# Side-chain swaps in a minibinder against ribosome-binding factor A

The target was ribosome-binding factor A from Synergistales, possibly a single domain of it: MDKLRVERVNKEMMREISEFLLNNTKDPTLKKAVITEVRCTNDLSLAKVYFTSIDKSELEEIGKSLNNLAGALSGIVCRQMRLRIAPKLVFVVDDSEDRAQRIEALLNKIAQENPKDDKDDEGSHE

The starting binder was a helical miniprotein of 73 residues: SAEEDEEELEELVEHYDFIVLQYISALYVKSGEAAYRRALGVYRRRRPRLRSSAAKLRFLFRMIRYVRRLAAQ

This is the structural model for those sequences.
């Protein structure tokens, strides 16, 4: 499968899943999920769906609820995107936010030591 | 690995605004309309001024921390 086509599928699947969870489920646990990335296989048979939330202590509970709903979500995604087969969805906790937070902290430290290197359109100064 | 970290940062930059909006929507569920409107107001004011990848990543993480602070109140 063309890499650009898979990337478009990933983006569309991310949006479909997140919009369904927000707008079409009554479960408050599922509404708290933040979908951050979808990585689908080239044949679209499997999709890893990365998620996070406001409160990291709730991630395990949210993940269980998401994975319990995975079959239903697969069917919804398949119908909405007009896929020939329903991809298997596996929900995985996204730790990329933690890595990026560590990098962001480093960027802030560098900016404090070298303000000239930080071009900031926000107009910040102490 | 460094390669995976770079790819992940590129995805975050590409989707930073959608991710922030999802956090703001989740905030409505956890904390109600007042907290939601505060976070949404900040988003609407700051998002159009962001030009660089670094600024977008900083905004993403500052908004995540802000949403978490509002939810803890």
């Amino acid at each position: 499968m063309d890499k650009l086509r898979v990337e478009r599928v990933n983006k569309e699947m991310m949006r479909e899943i997140s919009e369904f969870l927000l707008n079409n489920t009554k479960d408050p646990t599922l509404k708290k999920a933040v979908i951050t990335e979808v990585r689908c296989t080239n044949d679209l048979s499997l999709a890893k769906v990365y998620f996070t939330s406001i409160d990291k202590s709730e991630l395990e509970e949210i993940g269980k609820s998401l994975n319990n709903l995975a079959g239903a979500l697969s069917g919804i995604v398949c119908r909405q995107m007009r896929l020939r087969i329903a991809p298997k969805l596996v929900f995985v906790v996204d730790d990329s936010e933690d890595r990026a937070q560590r990098i962001e902290a480093l960027l802030n430290k560098i900016a404090q030591e070298n303000p000239k290197d930080d071009k900031d359109d926000e107009g910040s100064h102490e | 690995s460094a390669e995976e970290d770079e790819e992940e940062l590129e995805e975050l930059v590409e989707h930073y605004d959608f991710i922030v909006l999802q956090y703001i929507s989740a905030l409505y569920v956890k904390s109600g309309e007042a907290a939601y409107r505060r976070a949404l107001g900040v988003y609407r004011r700051r998002r159009p001024r962001l030009r660089s990848s670094a600024a977008k990543l900083r905004f993403l993480f500052r908004m995540i921390r802000y949403v978490r602070r509002l939810a803890a109140q």

The site combined several pieces of the target. One helix presented K11, M14, R15 and S18, and a strand supplied V34 and I35. Nearby lay K32, T52 and a loop carrying the hydrophobic I54 and the acidic D55. Another helix offered R99, A100, I103 and E104. The binder met this surface mainly with its first and third helices.

All structures and binding changes described here were computed, and none was checked by experiment. Each mutant carried one swap and was compared with the reference, meaning the best design up to that point, initially the starting binder.

## 1. L9M

The swap L9M, in the binder's first helix, was predicted to diminish binding greatly. In the reference, L9 rested against the target's I103. The mutant could not be placed reliably on the target, so its contacts were unknown. Methionine is also hydrophobic, but it is unbranched and more flexible, and it may have supplied the wrong shape here.

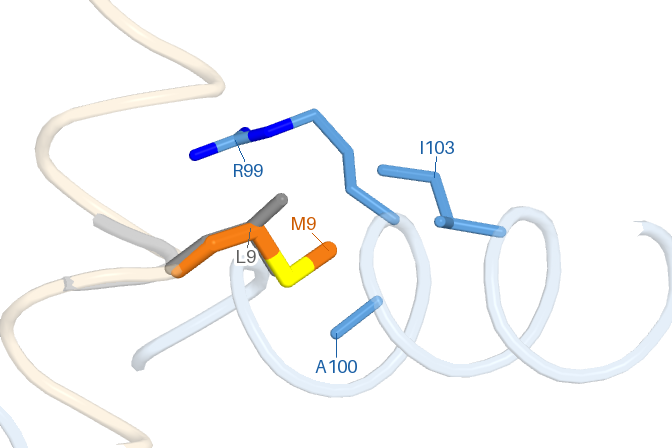
L9M overlaid on the reference pose near target R99, A100 and I103, with the old side chain gray, the new one orange and target residues blue. The close-ups each come from a single predicted structure, whose polar contacts are dashed; the text goes by what most predictions agree on, which may be fewer bonds.

## 2. Q22M

Q22M, further along the same helix, was predicted to be severely damaging. The binder's Q22 lay against target V34 and I35 and formed a hydrogen bond with the backbone of I35. No dependable complex emerged with methionine. Its side chain has a similar reach but lacks the amide, which suggested that the polar bond to the strand mattered.

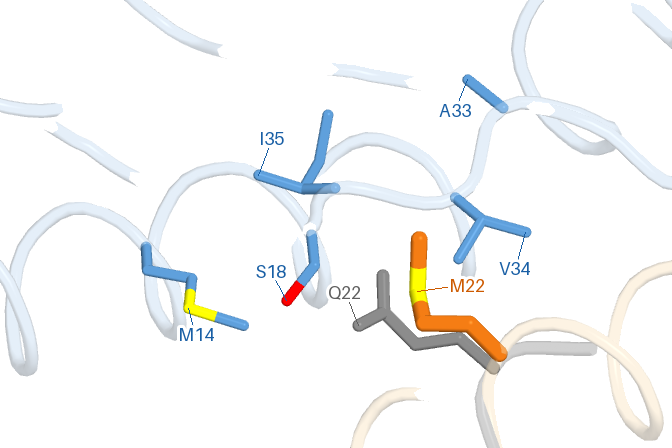
Q22M superimposed on the reference pose, with target M14, S18, V34 and I35.

## 3. Q22H

With Q22H, predicted binding fell steeply. The position of the binder again became uncertain. Histidine can form hydrogen bonds, but its rigid ring holds the polar atoms differently from glutamine's amide. Together with Q22M, this implied that the backbone of target I35 needed a partner with a particular geometry, and that polarity alone was insufficient.

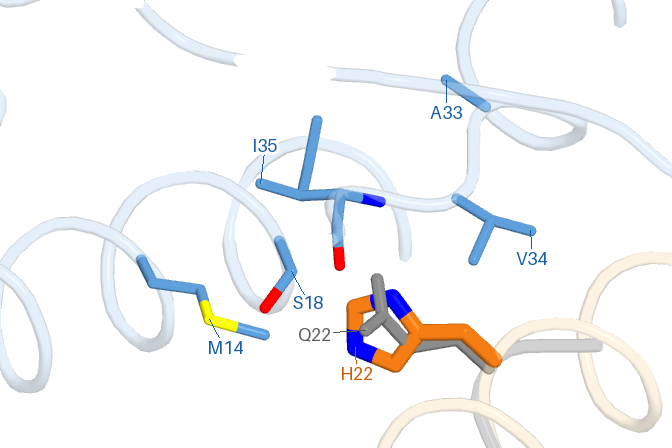
Q22H laid onto the reference pose beside target S18, A33, V34 and I35.

## 4. Y23F

Y23F was predicted to be highly damaging. The binder's Y23, in the first helix, covered target V34, T52 and I54, whereas the mutant had no trustworthy binding arrangement. Phenylalanine keeps the ring and removes only the hydroxyl. That group may have contributed to the fit, but no hydrogen bond from Y23 to the target was identified, so the contacts left the size of the loss unexplained.

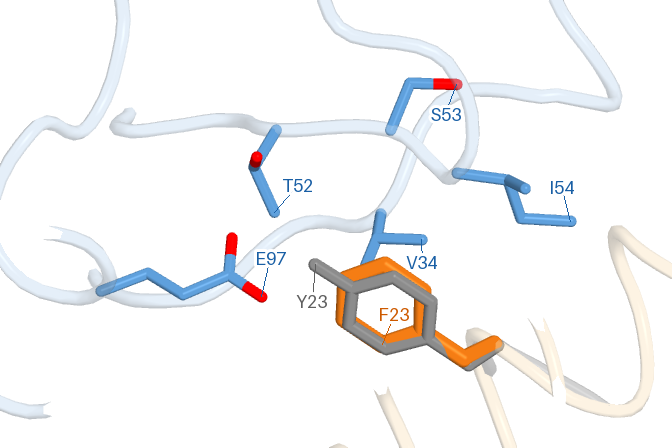
Y23F overlaid on the reference pose among target V34, T52, I54 and E97.

## 5. L12I

A large loss of binding was predicted for L12I. The binder's L12, also in the first helix, had no persistent contact with the target, and the mutant could not be docked with any certainty. Lost contacts therefore offered no explanation. Isoleucine branches next to the backbone and suits helices less well than leucine, so a disturbance of the binder itself was one possibility.

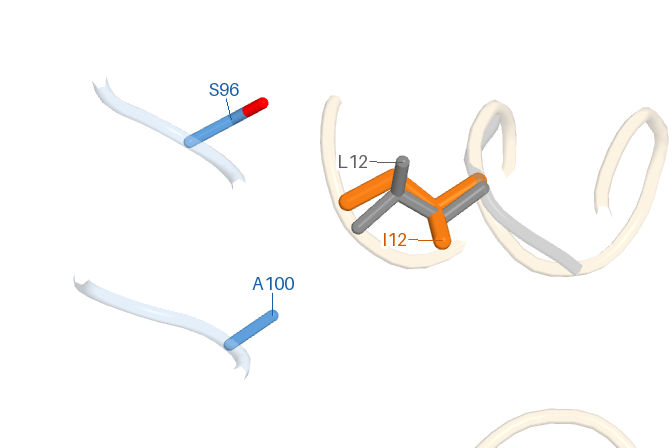
L12I superimposed on the reference pose near target S96 and A100.

## 6. Y23V

Y23V was predicted to diminish binding sharply. Valine still touched target V34 but no longer reached T52 or I54. Elsewhere, the binder's R68 lost its hydrogen bond to the backbone of I54, while its D5 gained contact with target L106. Valine was probably too short to span this patch. Since phenylalanine had also fared badly, the position appeared to need the whole tyrosine, both ring and hydroxyl.

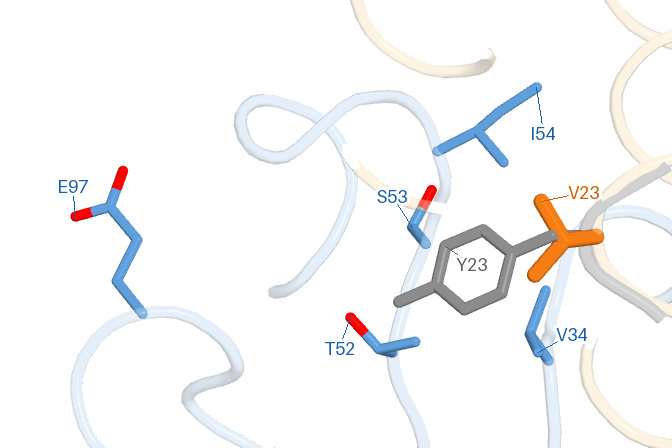
Y23V shown with target V34, T52, S53, I54 and E97.

## 7. R65Y

In the third helix, R65Y was predicted to be strongly damaging. The binder's R65 had formed a salt bridge with target E104, and with tyrosine the complex was too uncertain to interpret. A neutral aromatic ring cannot replace the long, positively charged side chain of arginine, so losing this charge pair was a plausible cause.

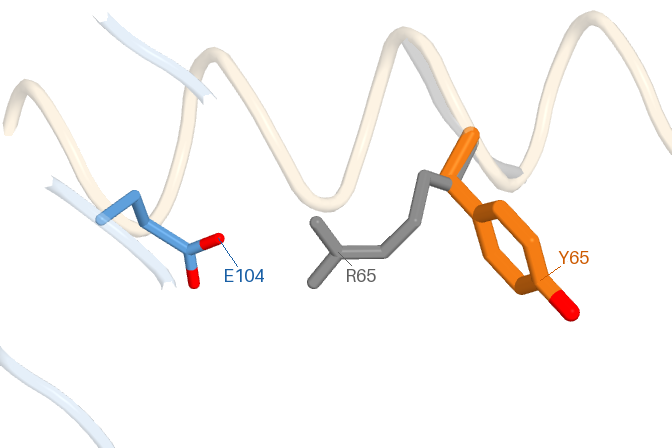
R65Y laid onto the reference pose opposite target E104.

## 8. F61L

F61L, also in the third helix, was predicted to boost binding. The binder's F61 had leaned on target A100 and E104, and leucine kept those contacts while adding I103. In the first helix, the binder's D5 and E8 came against target L106, D5 formed a salt bridge with K109, and E8 gave up its bridge with R99.

The smaller, nonplanar leucine may have let the binder settle more comfortably against this target helix, although the gain could not be assigned to any one contact. F61L was carried forward in the new reference.

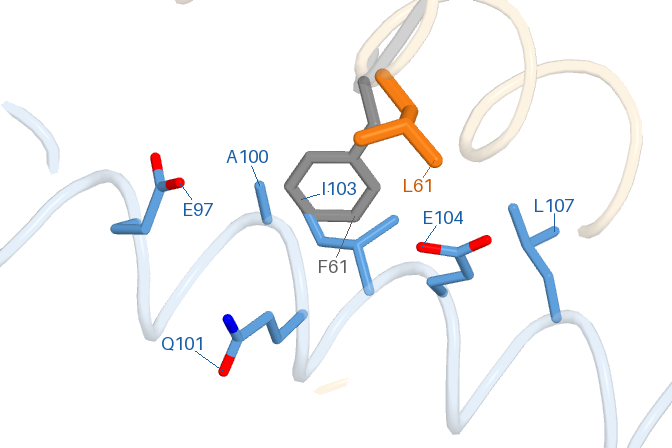
F61L beside target A100, I103, E104 and L107.

## 9. S1G

S1G was predicted to be tolerated, with essentially no change in binding. Neither serine nor glycine at the binder's N-terminus engaged the target steadily. An unfavorable approach between binder E11 and target E37 disappeared, without evident benefit. The swap was not kept.

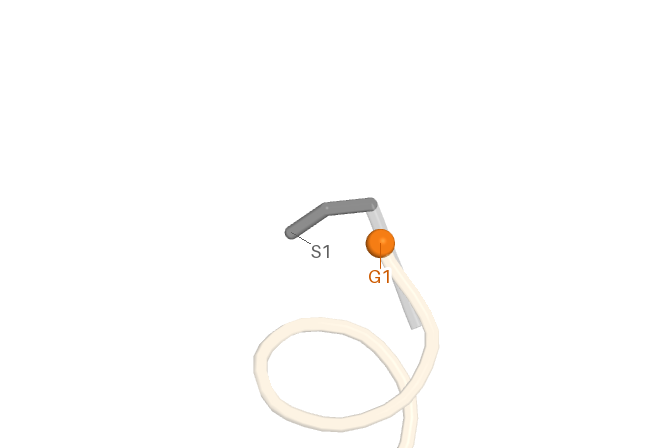
S1G, with no target residue near enough to be drawn.

## 10. K30Q

The first-helix swap K30Q was predicted to be advantageous. The binder's K30 had touched target I54 and D55 and formed salt bridges with D55 and E58. Glutamine retained only the contact with I54.

Other parts of the interface rearranged. Binder E14 paired with target R15, binder H15 gained a hydrogen bond to the backbone of T36 while leaving K11, and binder Y16 met I103. The binder's E8 lost a salt bridge with target R102, and its E11 moved away from the like-charged E37.

Exposed salt bridges often contribute little, because both charges interact well with water. Giving these up may have allowed a better fit elsewhere along the helix. The reference now carried both F61L and K30Q.

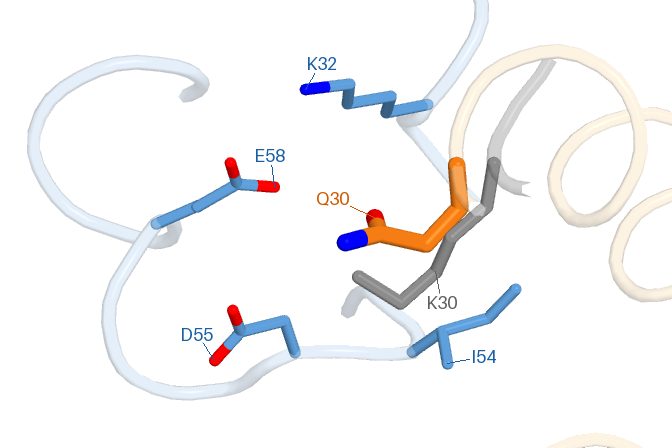
K30Q with target K32, I54, D55 and E58.

## 11. V29T

Predicted binding was about the same after V29T. Threonine has nearly the shape of valine, and it made the same contacts from the first helix with target P28, K31 and K32. Binder L9 also picked up target L107, and binder Y16 reached R99. This lysine-rich patch apparently accepted a hydroxyl in place of a methyl group, but the reference kept valine.

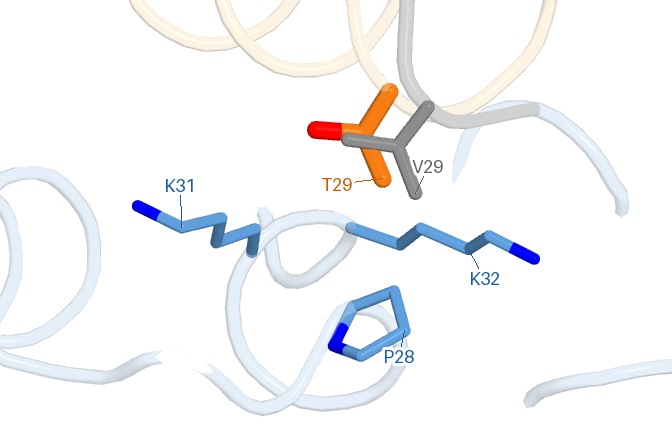
V29T against target P28, K31 and K32.

## 12. A26L

A26L was predicted to be very damaging. The binder's A26, in the first helix, touched target K32, and leucine extended to I54 as well. However, the binder's L27 and Q30 both lost their contacts with I54. The larger side chain probably acted as a wedge, gaining a contact of its own while holding its neighbors away from the target loop.

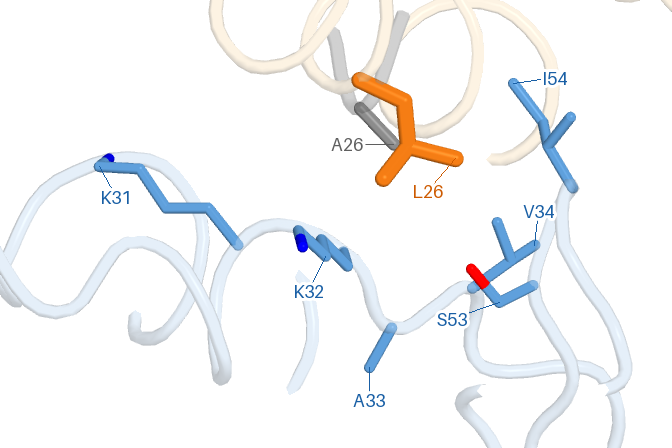
A26L among target K32, A33, V34 and I54.

## 13. L27F

At the next position, L27F was predicted to leave binding largely unchanged. Phenylalanine lay against target I54 as leucine had, although the binder's Q30 lost touch with that residue. Either hydrophobic side chain seemed adequate here, and the Q30 contact appeared dispensable in this setting. The swap was not adopted.

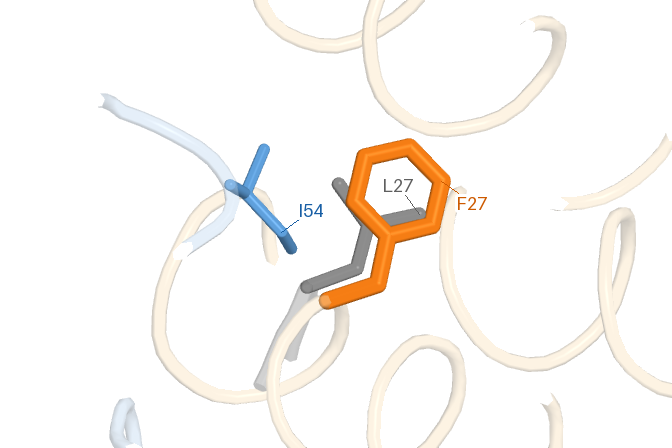
L27F next to target I54.

## 14. E14Q

E14Q was predicted to be tolerated. Removing the charge from this first-helix residue ended its salt bridge with target R15, and glutamine found no lasting partner. Far away, the backbone of binder S52 gained a hydrogen bond to target D120. Either the salt bridge was worth little or the new bond offset its loss. The reference retained E14.

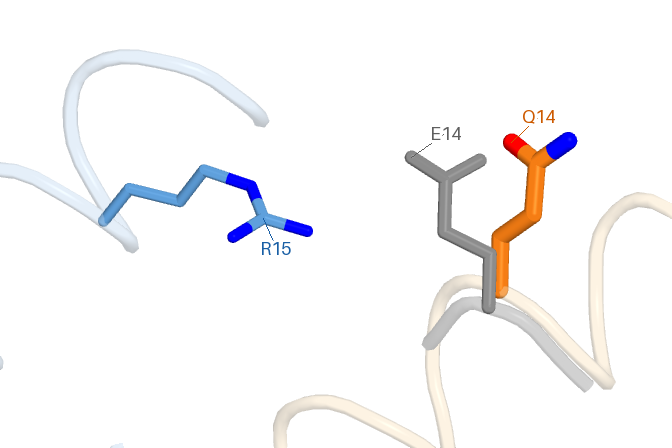
E14Q facing target R15.

## 15. I19V

Shortening a first-helix side chain with I19V made no appreciable difference to predicted binding. The binder's I19 sat against target M14 and T36, whereas valine only grazed M14, V34, I35 and T36. Close packing at this position seemed unnecessary, perhaps because neighboring residues held the helix in place. Isoleucine stayed.

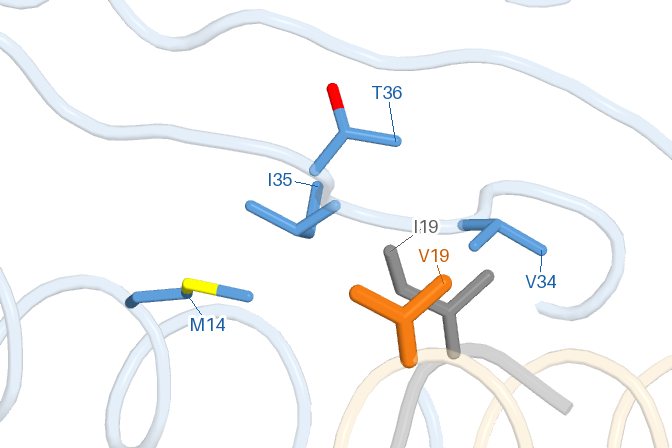
I19V near target M14, V34, I35 and T36.

## 16. R58Y

For R58Y, in the third helix, the prediction was neutral. The binder's R58 lay against target L107 and formed a hydrogen bond to its backbone. Tyrosine merely brushed L107 and E122. Unlike R65, this arginine could be replaced by tyrosine without evident cost, suggesting that its contacts were secondary. The mutant was not carried forward.

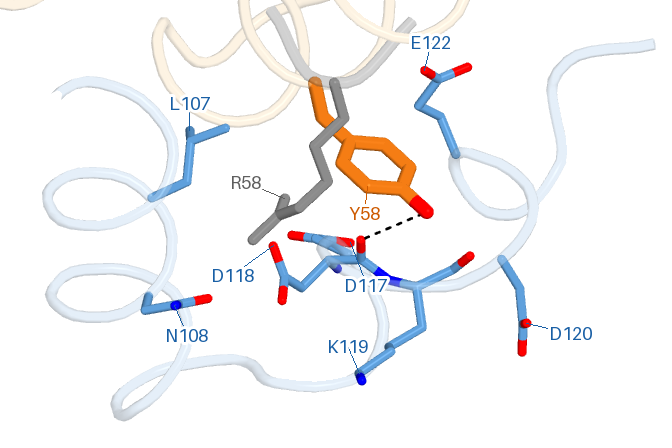
R58Y with target L107, N108, D120 and E122.

## 17. R51K

R51K, in the loop before the binder's third helix, was predicted to be tolerated. Arginine had only a glancing contact with target D120, and lysine made similarly faint contacts with D120 and D121. Both offered a long, positive side chain to the target's acidic tail, which could account for their equivalence. The reference was unchanged.

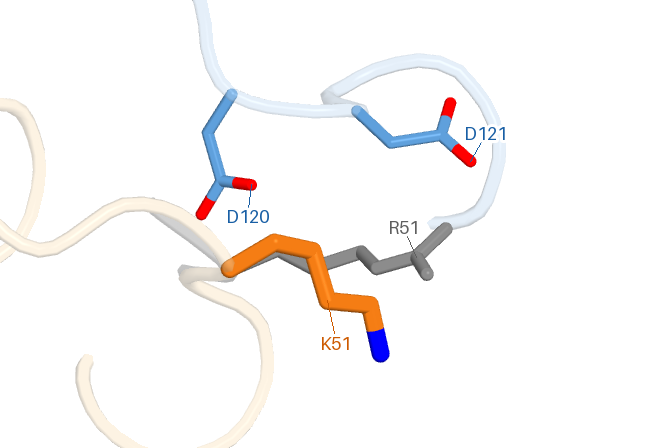
R51K near target D120 and D121.

## 18. R51S

R51S was predicted to diminish binding. Serine had no regular contact with the target, and several distant interactions disappeared: binder E14 with target R15, binder H15 with the backbone of T36, and binder Y16 with I103. The binder's E8 gained packing and a salt bridge with target R102.

As lysine had been tolerated, a positive charge near the acidic tail may have helped to orient the binder. The original contact was so faint, however, that this explanation remained tentative. R51 was retained.

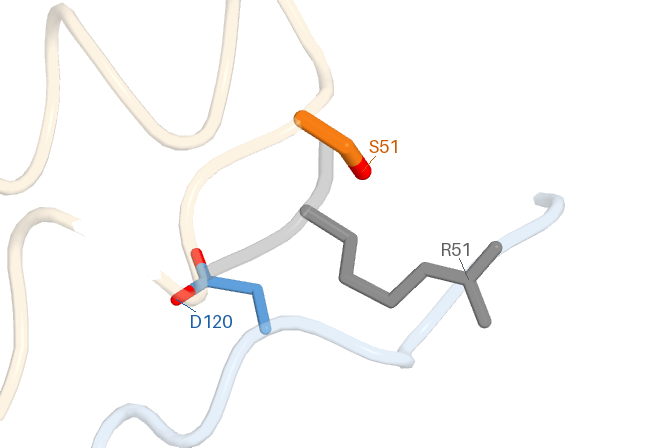
R51S shown with target D120.

## 19. L9W

L9W was predicted to be damaging. In the current reference, the binder's L9 rested on target L106 and I110. Tryptophan kept both and added L107, but the salt bridge between binder E14 and target R15 was lost.

E14Q had shed that bridge without predicted harm, so its loss was unlikely to be the whole cause. The bulky ring may have shifted the first helix. With the earlier L9M result, this suggested that leucine's shape mattered beyond its hydrophobicity, and the swap was discarded.

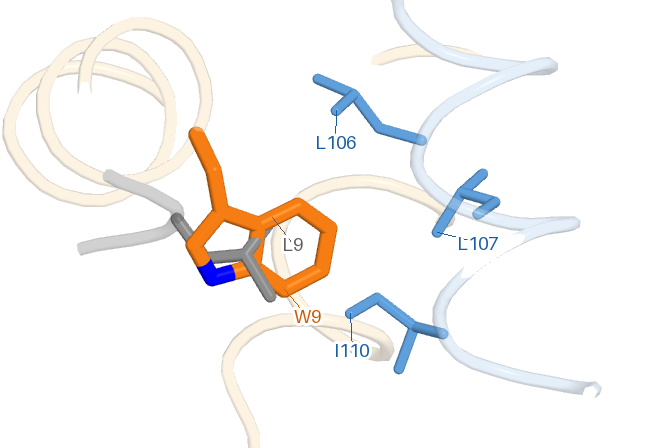
L9W against target L106, L107 and I110, with the reference binder laid onto the mutant's pose.

## The resulting design

The best design overall combined F61L and K30Q: SAEEDEEELEELVEHYDFIVLQYISALYVQSGEAAYRRALGVYRRRRPRLRSSAAKLRFLLRMIRYVRRLAAQ

Its predicted binding was far better than that of the starting binder, and its interface was modelled with confidence.

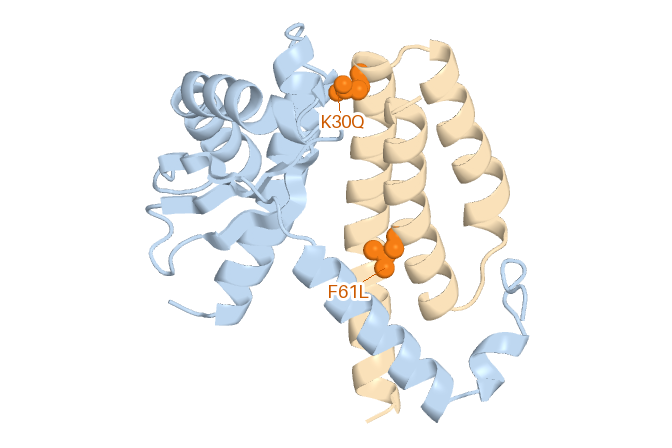
The whole final complex, with the target pale blue, the binder pale orange and the side chains that differ from the start as orange spheres.

## What this target wants from a binder

The predictions favored a closely fitted first helix. Its most demanding interface positions included Q22, whose amide bonded to the backbone of target I35, and Y23, which spanned target V34, T52 and I54. Beside them, position 26 did better with a small alanine, position 27 accepted leucine or phenylalanine, and position 30 preferred neutral glutamine to lysine despite the acidic residues nearby.

Along the target helix bearing I103, L106 and I110, the predictions favored leucine at binder positions 9, 12 and 61, with R65 opposite target E104. A long, basic side chain at binder position 51 also appeared useful near the acidic tail. Binder positions 1, 14, 19, 29 and 58 each tolerated the one alternative tried.

The changes to avoid, according to these predictions, were extra bulk at positions 9 and 26, removal of the polar groups of Q22 and Y23, and loss of positive charge at 51 and 65. Even conservative swaps such as L9M, L12I and Y23F were costly in the models, and an added contact or salt bridge was no guarantee of better predicted binding.